User: Which surface does this minibinder cover? The target is a Regulator of ribonuclease activity B domain-containing protein.

Target: MTRDYEQFPDDDNGNVLWQMAEDGDDLTELHEIEFSIAFHDQKNAEQCALYLLYQEQKVSLFQDDSVEPNEWVITIFVNMEPEYSDIVDLEQWFASIAEKFQGEYDGWGCMAYVFEEDEEDDLLQ

Starting binder: RRYRLTRAELAEVARLNPELLRAAVEFGLRVGPRRRARSGGAVFVFYRPHYPATRPLPPDRPFYWAR

Computed backbone of the complex, before any changes:
Amino acid sequence: MTRDYEQFPDDDNGNVLWQMAEDGDDLTELHEIEFSIAFHDQKNAEQCALYLLYQEQKVSLFQDDSVEPNEWVITIFVNMEPEYSDIVDLEQWFASIAEKFQGEYDGWGCMAYVFEEDEEDDLLQ
Amino acid sequence: RRYRLTRAELAEVARLNPELLRAAVEFGLRVGPRRRARSGGAVFVFYRPHYPATRPLPPDRPFYWAR
Repeated sequence: MTRDYEQFPDDDNGNVLWQMAEDGDDLTELHEIEFSIAFHDQKNAEQCALYLLYQEQKVSLFQDDSVEPNEWVITIFVNMEPEYSDIVDLEQWFASIAEKFQGEYDGWGCMAYVFEEDEEDDLLQ
Repeated sequence: RRYRLTRAELAEVARLNPELLRAAVEFGLRVGPRRRARSGGAVFVFYRPHYPATRPLPPDRPFYWAR
């Protein structure tokens, strides 16, 4: 399998997208991408989340006590095809919002879309 | 109509996200529960009424993360 480094640049984002493609994920399908912003201060996180809601984003906010110091994490949920340049554009936008509220952009993730035998598969034997 | 949460879920939202719940009440935002918080707790997703609800996560699918 040959990697197209224009579609899958050699950085963290391109490496993850390439791994998804190698695992059989159909990157032309809509995925629900989760972008994260982390805060040390609950009130800053709350104000950032309120601003994102004003900007018509879909968000959750929870406290992550698995790290030291503990963080408050906003997740922004975006339905999109996971294309490198679009992800980078959104990262830049969310990073700028994070800075406005003294938070830090903390990456993105999504659930795999993998082919399944859903059953009416080809029982051709 | 704006909320389809049980009384227990609403109490949990008020405990976890008091400021976001106040905003949702004041400005008519929707709130929906979501499972899959890695910490094992519930999270709640807040959004404008015309947005589609967050889809449930399928079980046992890989989750990819880029930082």

Advisor: It covers part of the target's beta sheet and neighbouring helices, pairing with the target backbone at V59 and along W108 to A112. All structures and outcomes here are computed predictions, untested by experiment. Each variant mutates the baseline, meaning the best binder so far, and only improvements carry forward.

User: Could F46D/L57I boost predicted affinity?

Advisor: No, it is expected to reduce it greatly. Binder F46 rests on target L53 and pairs backbones with V59, while binder L57 touches target M111. The variant cannot be placed reliably, so its contacts are unknown. A charge against leucine is a plausible cause, but neither mutation is tested alone.

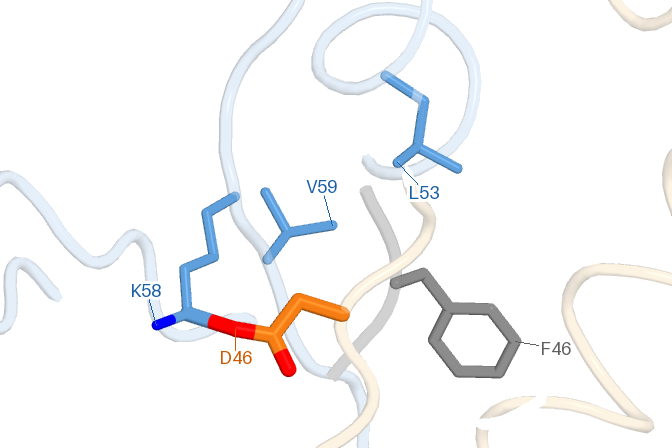
F46D is shown near target L53, K58 and V59, with the old side chain gray, the new one orange and target residues blue. Throughout, dashed lines are the polar contacts of just the one model drawn; only those that persist from model to model count as bonds in the text.

User: Does F27L/G41Q reduce modelled binding?

Advisor: No, predicted binding increases, and this becomes the baseline. Neither position had a lasting contact before. Now binder L27 meets target Y54, and binder Q41 lies against target F62 and hydrogen-bonds to D65. Either addition could help.

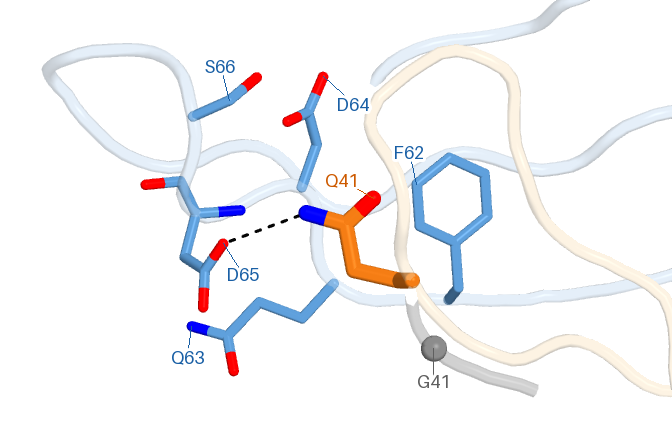
G41Q is shown with target F62 through S66.

User: Is A37R/R61E an improvement or a regression?

Advisor: Neither; it is predicted to perform on par. Binder position 37 loses its contact with target F62, while glutamate at 61 lies against target M111 and V114 as arginine did. Packing may matter more than charge at 61.

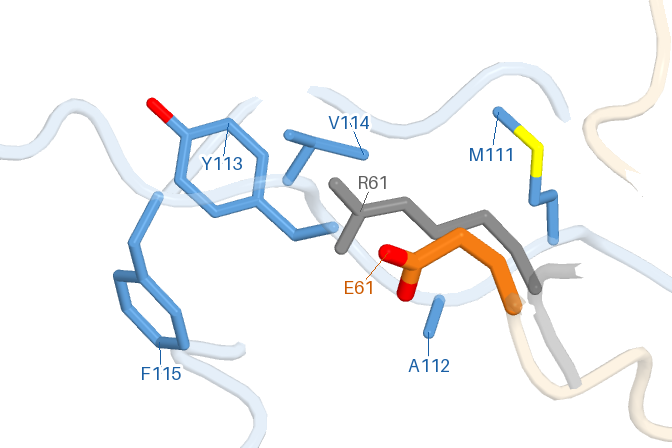
R61E is shown with target M111 through F115.

User: Rank Y51L against the baseline: which is expected to bind more strongly?

Advisor: The variant appears stronger in the predictions and becomes the baseline. Binder Y51 touched target K58 and hydrogen-bonded to the E56 backbone, whereas leucine only grazes that loop. The benefit may come through its binder neighbours: R48 gains a hydrogen bond to the target Y54 backbone, H50 gains one to target E56, and P52 reaches target N79.

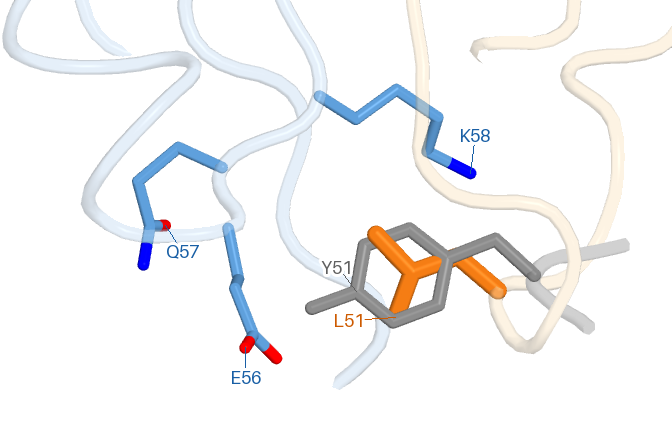
Y51L is shown with target E56, Q57 and K58.

User: Is N17F/A23R better, worse or the same?

Advisor: Far worse, by prediction. Binder loop residue N17 hydrogen-bonds to the target L61 backbone. Phenylalanine touches target E46, L61 and F62 but cannot make that bond, which may explain the drop. Binder R23 also presses on target L50, which alanine only brushed, and the same binder helix loses contacts with target E46 and A49.

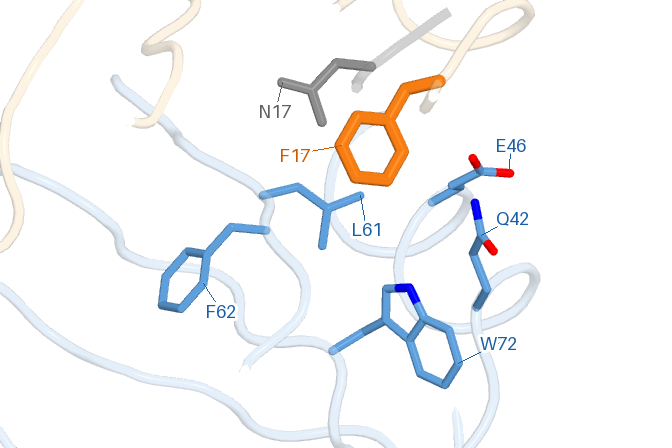
N17F is shown with target E46, L61 and F62.

User: Could E19V boost predicted affinity?

Advisor: No, binding is expected to stay level. Valine on the binder's second helix keeps glutamate's contact with target E46 and adds L50. Binder F46 loses its packing against target L53, perhaps offsetting the added hydrophobic contact.

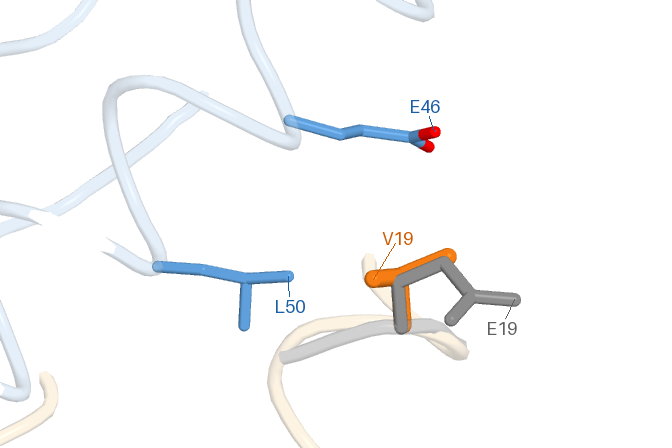
E19V is shown with target E46 and L50.

User: Does R7E/R48Y reduce modelled binding?

Advisor: Yes, predicted binding falls. Binder position 7 has no stable target contact in either form. In the binder loop, tyrosine at 48 still touches target E56 but gives up arginine's hydrogen bonds to the target L53 and Y54 backbone. Binder Q41 also loses its bonds to target D64 and D65, so the cause is hard to assign.

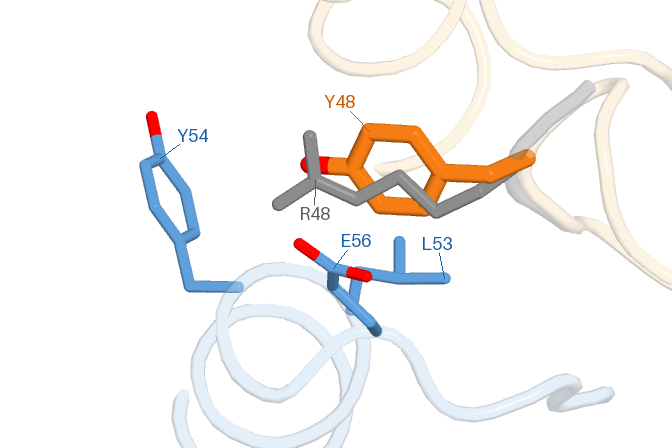
R48Y is shown with target L53, Y54 and E56.

User: Is R67K an improvement or a regression?

Advisor: Neither; the two are on par in the predictions. At the binder's C-terminus, lysine preserves arginine's positive charge, along with its packing and salt bridge to target D106.

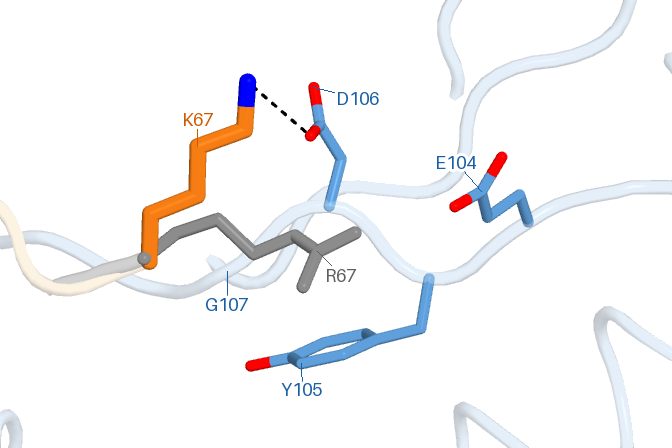
R67K is shown with target E104 through G107.

User: Rank N17I/A66P against the baseline: which comes out ahead?

Advisor: The baseline is predicted to bind far more strongly. Binder I17 touches target L61 but loses the hydrogen bond to its backbone. In the binder's third strand, P66 still meets target V16 and W108, but proline lacks an amide hydrogen, and alanine's backbone bond to W108 disappears. Either missing bond could be costly.

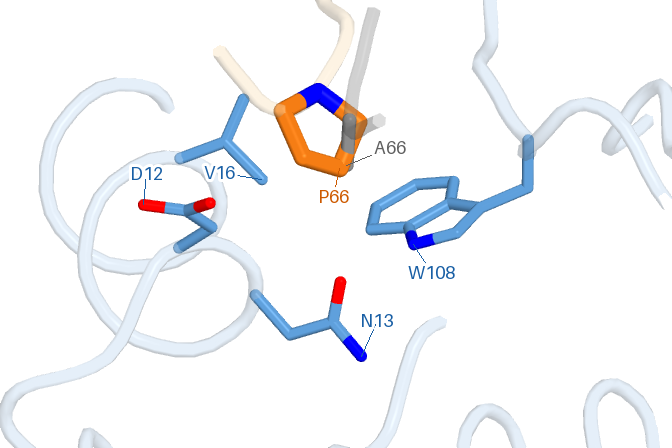
A66P is shown with target D12, N13, V16 and W108.

User: Is H50D better, worse or the same?

Advisor: Worse, as modelled. Binder H50 hydrogen-bonds to target E56, while aspartate makes no lasting contact. It probably suits this loop poorly because it brings a negative charge near that glutamate.

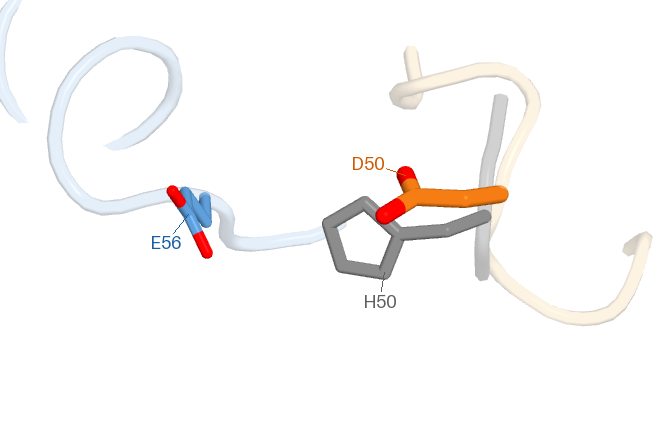
H50D is shown with target E56.

User: Could T54D/R67N boost predicted affinity?

Advisor: No, computed binding stays level. Binder T54 touched target F77 and hydrogen-bonded to E32. Aspartate instead forms a salt bridge with target K58 but sits near the negative E32, effects that may cancel. Binder N67 loses the salt bridge to target D106, which seems dispensable in this combination.

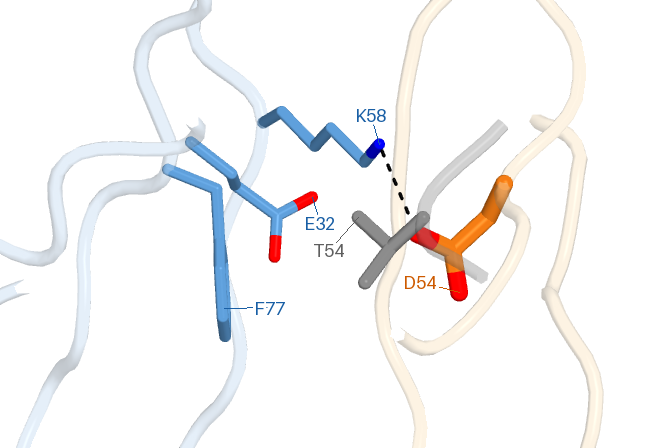
T54D is shown with target E32, K58 and F77.

User: Does L29F reduce modelled binding?

Advisor: Yes, it is predicted to reduce it. Both side chains at this binder loop position rest on target L53, so that contact does not explain the drop. The larger ring may shift the fit, since binder Q41, R48 and P52 lose contacts with target D64, Y54 and N79, respectively.

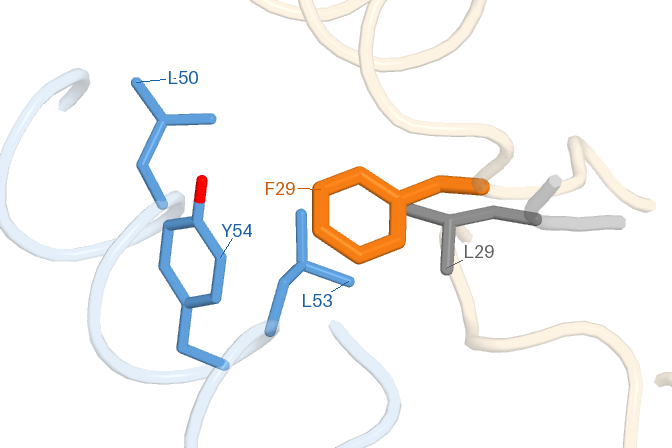
L29F is shown with target L50, L53 and Y54.

User: Is S39N/Q41R an improvement or a regression?

Advisor: A predicted regression. Binder Q41 lay against target F62 and hydrogen-bonded to D64 and D65. Arginine forms a salt bridge with target D65 and bonds to the Q63 backbone but leaves F62, which binder N39 now meets more closely than serine did. The new charge pair apparently fails to compensate for the other changes.

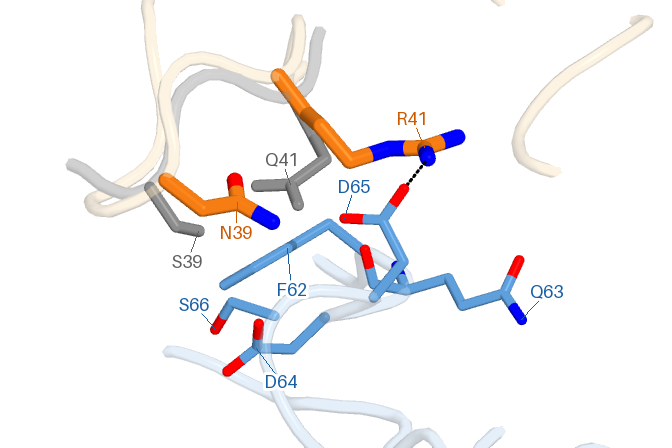
S39N/Q41R is shown with target F62 through S66.

User: Rank F44Y/H50Y against the baseline: which is expected to bind more strongly?

Advisor: Neither; they look equivalent as modelled. Binder strand position 44 only skims target V59 and S60 with either ring. Binder Y50 keeps histidine's hydrogen bond to target E56, suggesting that another donor can serve there.

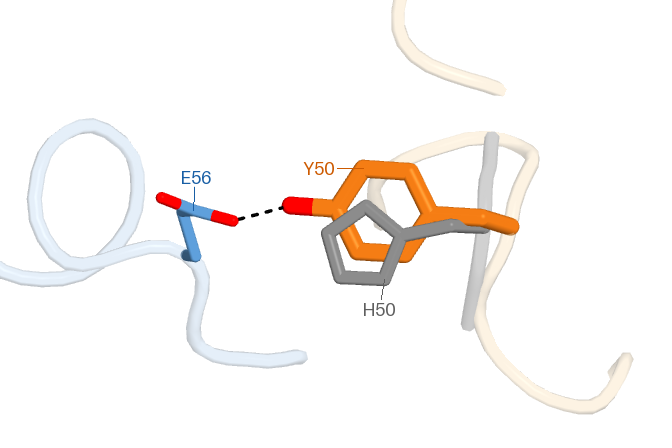
H50Y is shown with target E56.

User: Is R36D/P58D better, worse or the same?

Advisor: Better in the predictions, and it becomes the baseline. In the binder's first strand, R36 had no stable contact, whereas D36 meets target F62 in place of binder A37. Binder R34 gains a salt bridge to target E34, and binder Q41 trades bonds to the target D64 and D65 side chains for one to the Q63 backbone. Binder position 58 only grazes target M111 either way. The rearrangement around 36 may be responsible, but neither mutation is isolated.

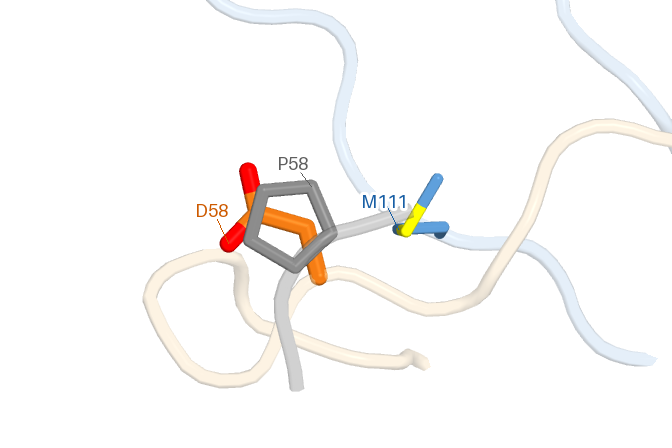
P58D is shown with target M111.

User: Does R38V/R61P reduce modelled binding?

Advisor: Yes, expected binding drops. Binder R61 lay along target M111 and V114 and hydrogen-bonded to the A112 backbone, while proline hardly reaches A112. Binder position 38 loses only a faint contact with target D106, making the change at 61 the likelier cause.

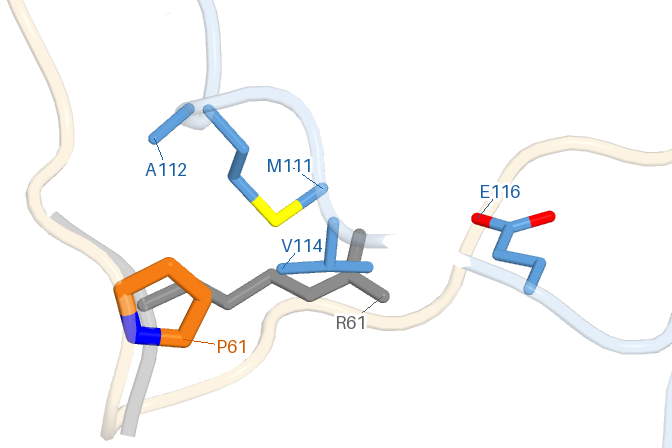
R61P is shown with target M111, A112, V114 and E116.

User: Is R48M/D58E an improvement or a regression?

Advisor: Neither; it is computed to perform on par. Binder M48 keeps contact with target E56 but loses the bonds to the L53 and Y54 backbone, while the longer binder E58 settles against target M111. Either that compensates or those bonds matter little, so their loss need not explain R7E/R48Y.

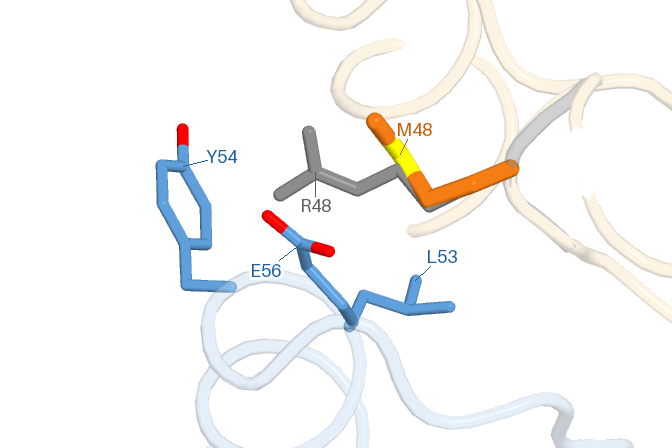
R48M is shown with target L53, Y54 and E56.

User: Which design is best overall?

Advisor: The one carrying F27L/R36D/G41Q/Y51L/P58D. It is predicted to bind far better than the start, with a confidently modelled interface.

Final binder: RRYRLTRAELAEVARLNPELLRAAVELGLRVGPRRDARSGQAVFVFYRPHLPATRPLDPDRPFYWAR

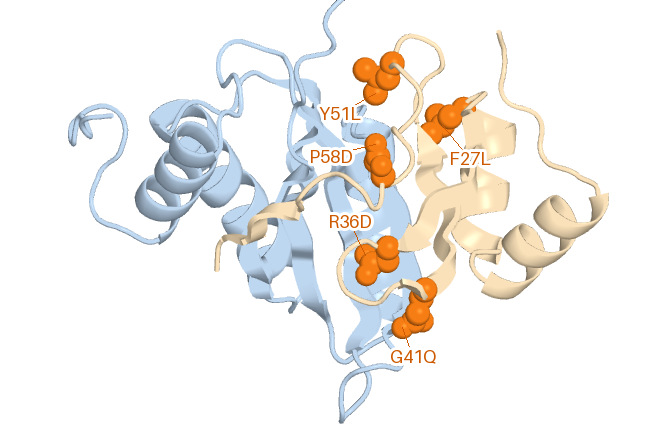
The final complex is shown with the target pale blue, the binder pale orange and side chains that differ from the start as orange spheres.

User: What does this target want from a binder?

Advisor: The predictions favor backbone pairing supported by hydrophobic side chains: binder F46 with target V59, and binder Y64 and A66 with target C110 and W108. They also favor asparagine at binder 17, bonding to the target L61 backbone.

Around these anchors, the best design sets leucines at 20, 27 and 29 against the target helix spanning A49 to Y54, and Q41 and D36 against target F62. In the binder loops, the predictions favor leucine over tyrosine at 51, a hydrogen-bond donor at 50, and a side chain at 61 long enough to reach target M111 and V114.

They disfavor aspartate at binder 50 and phenylalanine at 29. Paired mutations also caution, less conclusively, against aspartate at 46, hydrophobic residues at 17, arginine at 41, tyrosine at 48 and proline at 61 or 66.